# Fitting a nanobody to a ribosomal subunit interface protein

How can a binder cover exposed hydrophobic side chains while satisfying the charged groups beside them? That was the problem posed by a site of helices and loops on the ribosomal subunit interface protein from Alphaproteobacteria. All structures and outcomes here were computed, and none was measured experimentally.

Target sequence: MQVILHNHDAVHGFESAQEFAEDVLGRALKGKSDKLTRVEIWISDENSHKGGADDKRCSMEAHPKGRKPVGVKNFAADIPAAIRGAATKLSHALEHELRK

Starting nanobody: QVQLVESGGGLVQTGGSLRLSCAASGRTSSIYWMGWFRQAPGKEREFVSSILWSDGYTFYANSVKGRFTISRDNAKNTVYLQMNSLKAEDTAVYYCAAITSSSFRLSDSSGYAYWGQGTQVTVSS

Backbone model:
């Protein structure tokens, strides 16, 4: 399973984001990763000029072998929390898809 | 202003265990991540482990995964590093450190605003 973090200026200052995302998804998708080709990740700051709560967005798209992609999104106050919440949602969404 | 005080360092044989403690005081509500770095003589300070203050998510350097466990005690504002299966290369001064800002580099010392004085860990054969 390949993890692709799309580089955006919104992740400035989190130089370990790729390594962190790999750790998070390795835990969240344990037992499912062999059924995937890749997971693609997008991170953005939805309200950077407002300073509002839960203004970091993490979107993930998993690509199961021979099946349609599964996508999720999560909002949180910081980038690590946004990634972790998205990975949890992705694990749950994949459970349904891979049972078929 | 956050104050960090490490304890629990010492001399231990290869294969042994030690538990380090780091007590936080002051404006502890501002802590975002709290973690451990180590520095051997003549080497750069190296990331060991960090824990997310709010919910306890743990992150480890590859060199210590499976051997070291970071944890926290919310009631005592204290972070622990349980070090098992110690090797000679684990010999270093261990520093507790804290991130208090939203912009950070988790595995890079430049992301940490507050530091303890360090505690020596020596692993002998």
């Amino acid at each position: 399973m390949q993890v692709i973090l799309h580089n955006h200026d919104a992740v400035h200052g989190f130089e370990s984001a790729q390594e962190f995302a790999e750790d998070v998804l390795g835990r969240a998708l344990k037992g499912k990763s062999d059924k995937l080709t890749r997971v693609e990740i997008w991170i953005s700051d939805e309200n950077s000029h407002k300073g509002g709560a839960d203004d970091k967005r993490c979107s993930m798209e998993a690509h199961p072998k021979g099946r349609k992609p599964v996508g999720v999104k999560n909002f949180a106050a910081d980038i690590p929390a946004a990634i972790r919440g998205a990975a949890t949602k992705l694990s749950h969404a994949l459970e349904h898809e891979l049972r078929k | 202003q956050v104050q960090l005080v490490e304890s629990g360092g010492g001399l231990v044989q290869t294969g042994g265990s030690l538990r380090l403690s780091c007590a936080a005081s002051g404006r502890t509500s501002s802590i975002y991540w709290m973690g451990w770095f180590r520095q051997a003589p003549g080497k750069e300070r190296e990331f060991v482990s960090s824990i997310l203050w709010s919910d306890g998510y743990t992150f480890y350097a590859n060199s210590v995964k499976g051997r070291f466990t970071i944890s926290r005690d919310n009631a005592k504002n204290t972070v622990y590093l349980q070090m098992n299966s110690l090797k000679a290369e684990d010999t270093a001064v261990y520093y507790c450190a804290a991130i208090t800002s939203s912009s950070f580099r988790l595995s890079d010392s430049s992301g940490y605003a507050y530091w303890g004085q360090g505690t020596q860990v020596t692993v002998s054969s």

Residues are numbered sequentially along each chain, not by an antibody scheme. All edits were to the nanobody's binding loops, the CDRs. The baseline, meaning the best design so far, was initially the starting nanobody, which could not be placed reliably on the target.

## Candidate 1

Aspartate in place of Tyr32 (CDR1) and arginine in place of Tyr57 (CDR2) gave a predicted loss. Two aromatic rings became charged groups, but neither design had a dependable binding mode, so contacts could not explain the difference.

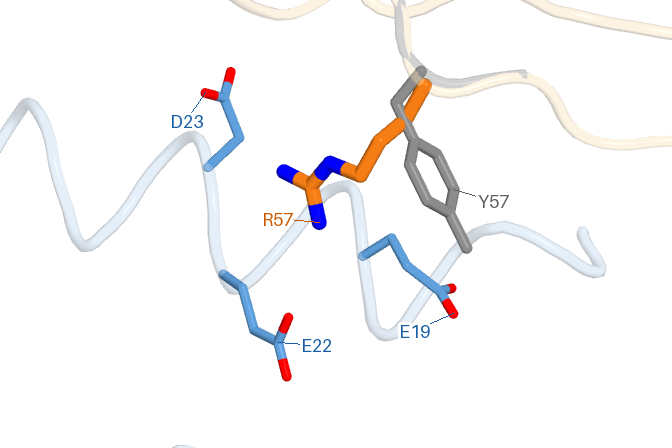
Arginine in place of Tyr57 near target Glu19, Glu22 and Asp23, with the old binder overlaid on the new pose (old side chain gray, new orange, target blue). In every panel, a dashed line is a polar contact in that particular model; the discussion ignores those that don't recur across predictions.

## Candidate 2

Phenylalanine in place of Trp33 (CDR1), with asparagine in place of Ser103 and tyrosine in place of Leu106 (both CDR3), brought a predicted gain. A credible pose emerged, with Phe33 against the target's Phe20 and Pro80, Tyr106 also against Phe20, and Asn103 only grazing target His12. Covering Phe20 with rings plausibly helped, although no edit was tested alone. This became the baseline.

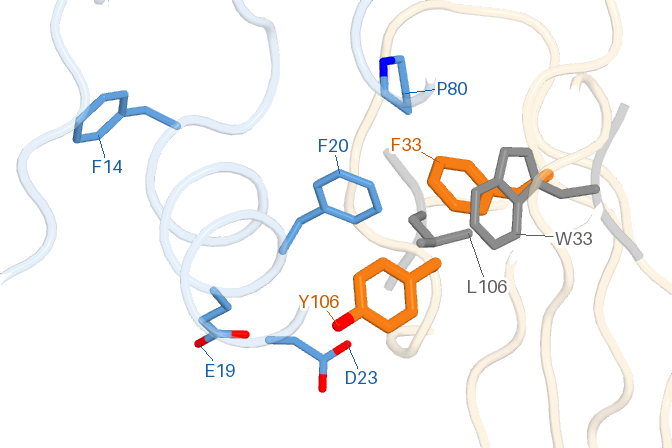
Tyrosine in place of Leu106 and phenylalanine in place of Trp33, with target Phe20 and Pro80.

## Candidate 3

Three CDR2 edits, methionine in place of Leu52, proline in place of Asp55 and valine in place of Tyr57, produced a large predicted loss. The pose became uncertain. In the baseline, Leu52 met target Pro80, Asp55 formed a salt bridge with target Arg84, and Tyr57 hydrogen-bonded to target Asp23 and Arg27. Proline and valine could not supply those polar interactions.

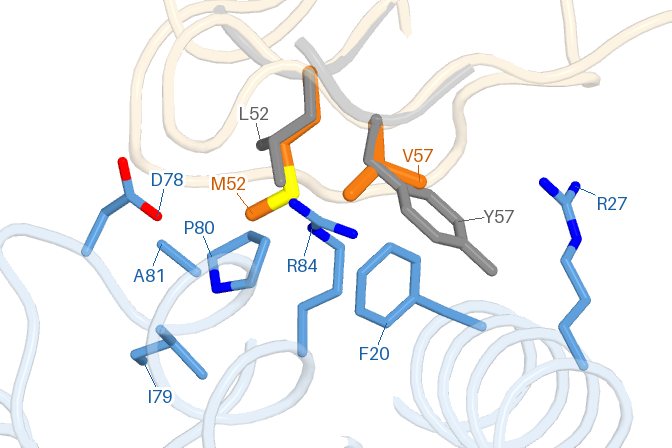
Valine in place of Tyr57 and methionine in place of Leu52, overlaid on the baseline pose near target Arg27, Pro80 and Arg84.

## Candidate 4

With glutamate in place of Tyr32, valine in place of Leu52 and serine in place of Phe59 (CDR2), the predicted loss was large. No convincing complex remained. Tyr32 had rested against target Asp78 and Pro80, where glutamate risked charge repulsion. Serine offered little to replace Phe59's cover of target Phe20 and Asp23, and valine shortened the reach toward Pro80.

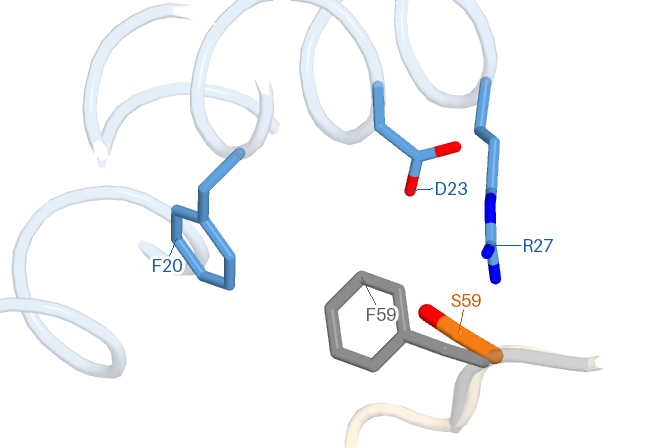
Serine in place of Phe59, overlaid on the baseline pose beside target Phe20, Asp23 and Arg27.

## Candidate 5

Asparagine in place of Tyr32, histidine in place of Tyr57 and aspartate in place of Ser102 (CDR3) also led to a large predicted loss. The nanobody had no reliable placement. Ser102 had only brushed target His12, so the tyrosines seemed the likelier cause. Histidine kept a ring but probably lacked the reach for Tyr57's hydrogen bonds.

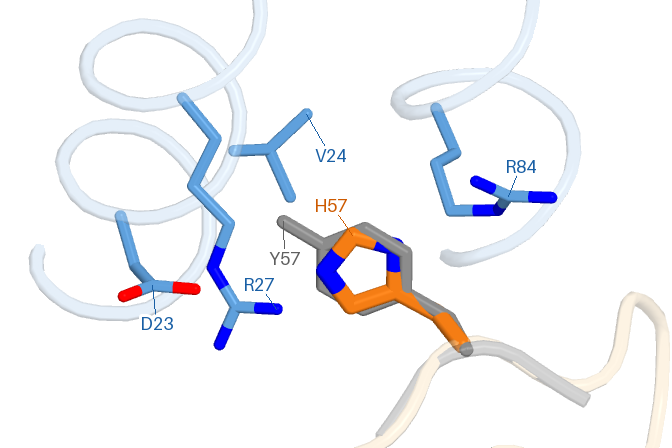
Histidine in place of Tyr57, overlaid on the baseline pose with target Asp23, Val24, Arg27 and Arg84.

## Candidate 6

This candidate carried serine in place of Tyr57, asparagine in place of Arg105 (CDR3) and histidine in place of Tyr106, for a large predicted loss. Its pose was unresolved. Every replacement was smaller, probably stripping cover from the target: Tyr57 had lain along Val24, Arg27 and Arg84, Arg105 against Ser16, and Tyr106 against Phe20.

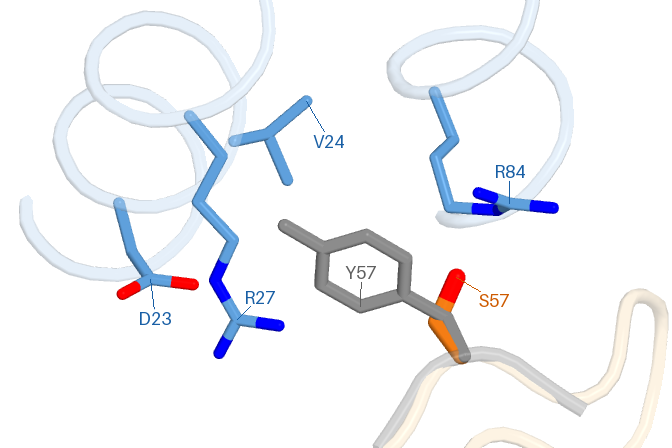
Serine in place of Tyr57, overlaid on the baseline pose near target Val24, Arg27 and Arg84.

## Candidate 7

Glutamate in place of Asp55, glutamine in place of Ser102 and methionine in place of Tyr106 together meant a large predicted loss. No trustworthy pose was found. Glutamate preserved the charge, but its extra carbon may have misaligned the salt bridge to target Arg84. Methionine also removed a ring from target Phe20.

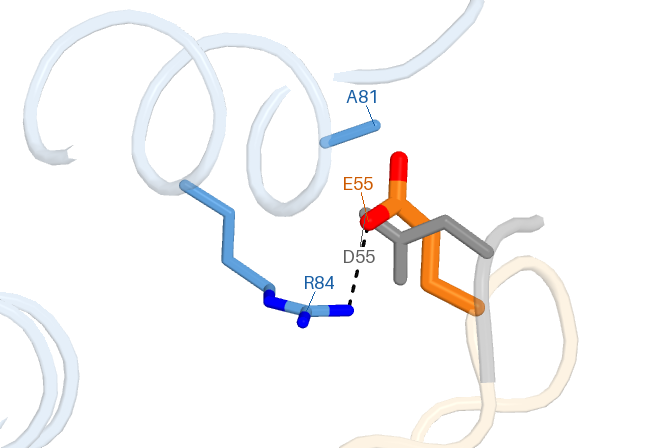
Glutamate in place of Asp55, with target Ala81 and Arg84.

## Candidate 8

Glycine in place of Ser54 (CDR2) and tyrosine in place of Phe104 (CDR3) resulted in a large predicted loss. The binding mode became doubtful. Glycine lacked the hydroxyl with which Ser54 could bond to target Asp78. Phe104 had occupied a mostly hydrophobic pocket including target Val11, Ala17, Phe20, Ile79, Pro80 and Ile83, where an added hydroxyl may have been costly to bury.

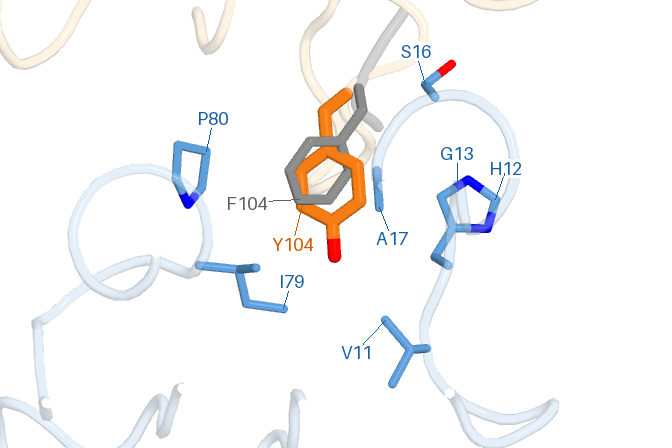
Tyrosine in place of Phe104, among target Val11, Ala17, Ile79 and Pro80.

## Candidate 9

For phenylalanine in place of Leu52, leucine in place of Asp55 and tyrosine in place of Phe104, the outcome was a large predicted loss. Again the pose was unreliable. The recurring Tyr104 strengthened suspicion of its hydroxyl, but leucine also removed the charge facing target Arg84, and phenylalanine may have crowded target Pro80.

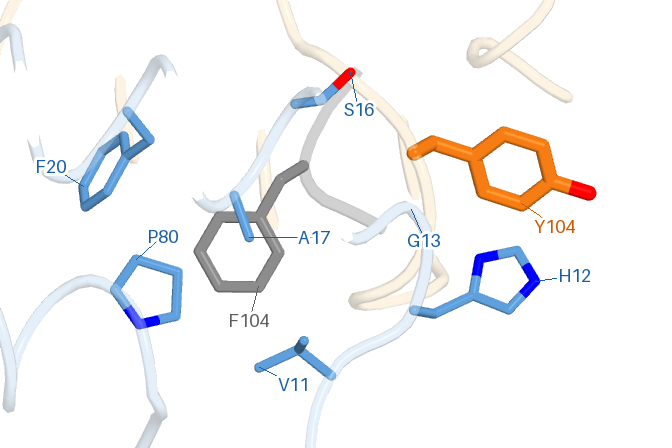
Tyrosine in place of Phe104, overlaid on the baseline pose with target Val11, Ala17, Phe20 and Pro80.

## Candidate 10

Threonine in place of Ser54 and leucine in place of Phe104 yielded a predicted gain. Leu104 reached less of the pocket but stayed against target Ala17, Phe20 and Pro80, and its backbone hydrogen-bonded to target Ser16. Thr54 made no persistent contact, and the nanobody's Tyr32 left target Asp78 and Pro80, while its Tyr106 and Ser107 engaged target Glu19. The smaller hydrophobe may have let CDR3 settle better. Both edits entered the baseline.

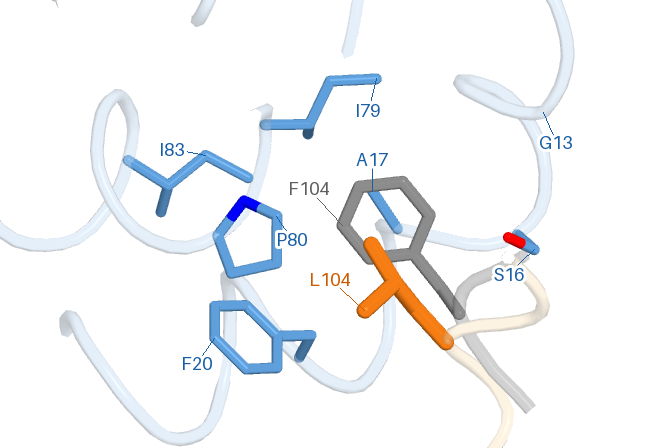
Leucine in place of Phe104, with target Ser16, Ala17, Phe20 and Pro80.

## Candidate 11

Glutamate in place of Asp55 and asparagine in place of Arg105 incurred a large predicted loss. The complex could no longer be placed with confidence. The edits altered the salt bridge to target Arg84 and shortened the side chain lying against target Ser16. Both had appeared in earlier losses, and either could have been responsible.

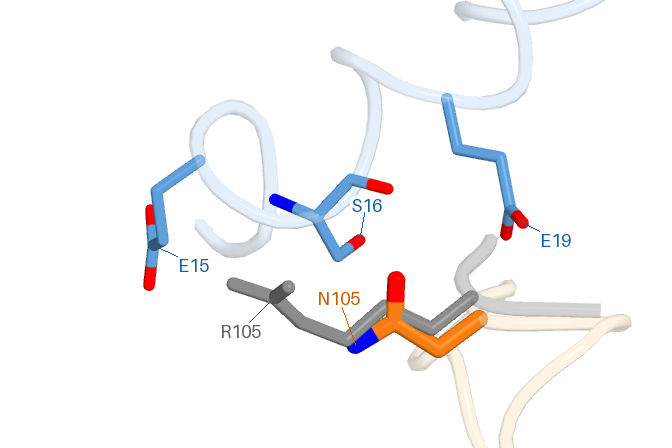
Asparagine in place of Arg105, overlaid on the baseline pose near target Glu15, Ser16 and Glu19.

## Candidate 12

Three CDR3 edits, threonine in place of Ser101, tryptophan in place of Ser107 and serine in place of Gly111, delivered a large predicted gain. Ser107 had hydrogen-bonded to target Glu19, whereas Trp107 spread across target Glu19, Phe20 and Asp23. Positions 101 and 111 had no lasting target contact before or after, making the broad indole the likeliest contributor.

The pose also shifted. The nanobody's Tyr32 reached target Phe14 and Asp78, its Leu52 traded target Phe20 for Ala81, and its Tyr57 let go of target Val24 and Arg27. All three edits joined the baseline.

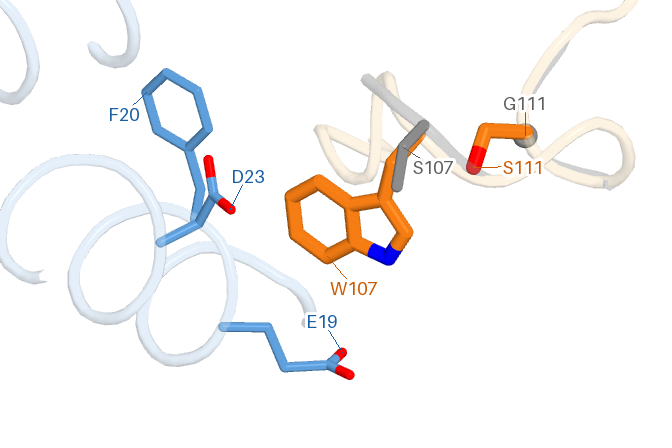
Tryptophan in place of Ser107 and serine in place of Gly111, with the old binder overlaid on the new pose, and target Glu19, Phe20 and Asp23.

## Candidate 13

Leucine in place of Tyr57, glutamine in place of Arg105 and methionine in place of Tyr106 caused a large predicted loss. No dependable pose survived. In the baseline, Tyr57 leaned on target Arg84, Arg105 formed a salt bridge with target Glu19, and Tyr106 hydrogen-bonded to target Asp23 and Arg27. Removing that charge and hydroxyl probably weakened CDR3's hold.

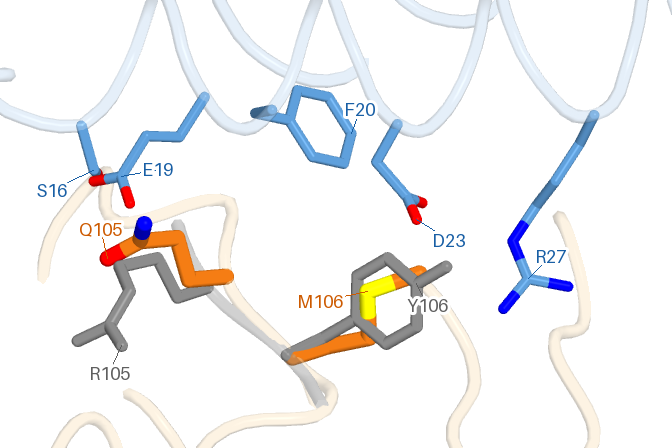
Methionine in place of Tyr106 and glutamine in place of Arg105, overlaid on the baseline pose with target Glu19, Phe20, Asp23 and Arg27.

## Candidate 14

With leucine in place of Tyr32, histidine in place of Phe59 and lysine in place of Ser102, a large predicted loss followed. A pose persisted, but Leu32 only skimmed Tyr32's target partners, Phe14, Asp78 and Pro80. His59 lost Phe59's contacts with target Phe20, Val24 and Arg27. Lys102 gave up hydrogen bonds to target Gly13 and Ser16 for a backbone bond to Glu15, which apparently did not compensate.

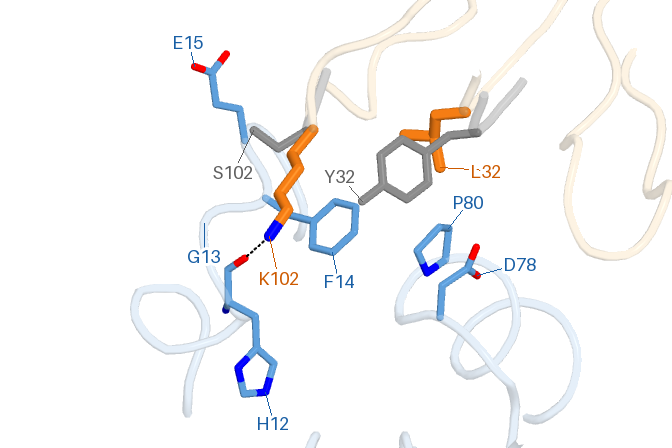
Lysine in place of Ser102 and leucine in place of Tyr32, with target Gly13, Phe14, Glu15, Asp78 and Pro80.

## Candidate 15

Isoleucine in place of Leu52, phenylalanine in place of Leu104 and phenylalanine in place of Trp107 amounted to a large predicted loss. Ile52 lost target Ala81. Phe104 reached target Ile79 but gave up Phe20 and the backbone bond to Ser16, and Phe107 kept only target Glu19. Hydrophobicity was conserved throughout, which suggested that shape mattered too.

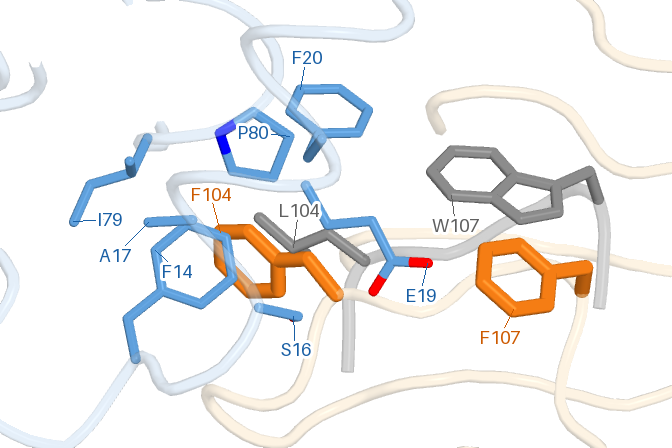
Phenylalanine in place of both Leu104 and Trp107, with target Phe14, Glu19, Phe20, Ile79 and Pro80.

## Candidate 16

Methionine in place of Phe33 and threonine in place of Leu104 ended in a large predicted loss. The pose became indeterminate. Both original residues had touched target Phe20. Methionine lacked the flat ring, and threonine was probably too short and polar to fill Leu104's space beside target Phe14 and Pro80.

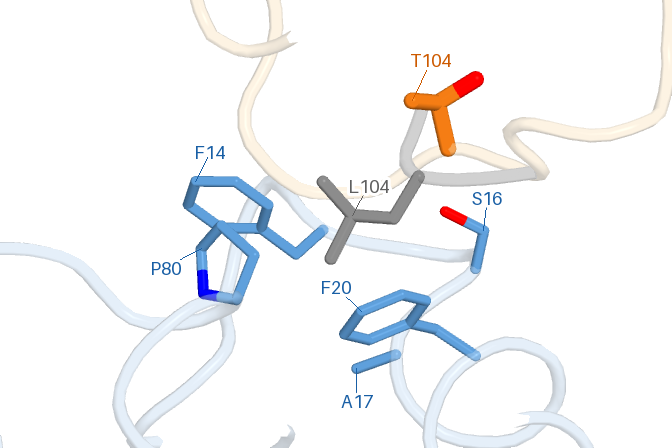
Threonine in place of Leu104, overlaid on the baseline pose among target Phe14, Phe20 and Pro80.

## What the target wanted from a binder

Candidate 12 was the best design, a large predicted gain over the start, with a confidently modelled interface.

Final nanobody: QVQLVESGGGLVQTGGSLRLSCAASGRTSSIYFMGWFRQAPGKEREFVSSILWTDGYTFYANSVKGRFTISRDNAKNTVYLQMNSLKAEDTAVYYCAAITTSNLRYWDSSSYAYWGQGTQVTVSS

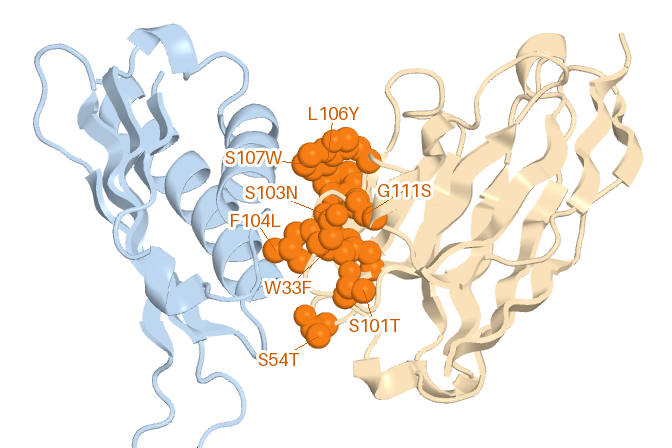
The final complex, with the target pale blue, the nanobody pale orange and side chains that differ from the start as orange spheres.

Because edits always came in groups, preferences at single positions remained inferences. The predictions favored surrounding target Phe20 with the nanobody's aromatic Phe33, Phe59, Tyr106 and Trp107, plus a medium-sized aliphatic residue, Leu104. The nanobody's Tyr32 and Leu52 covered target Pro80, and its Tyr57 flanked target Arg84.

Around that core, they favored matched polar partners: Asp55 for target Arg84, Arg105 for target Glu19, Tyr106 for target Asp23 and Arg27, and small hydroxyl-bearing Ser102 and Thr54 for the target's Gly13 backbone and Asp78, respectively. They disfavored designs that shrank the aromatic side chains, put polar groups at position 104, or changed the length or charge of the salt-bridging residues.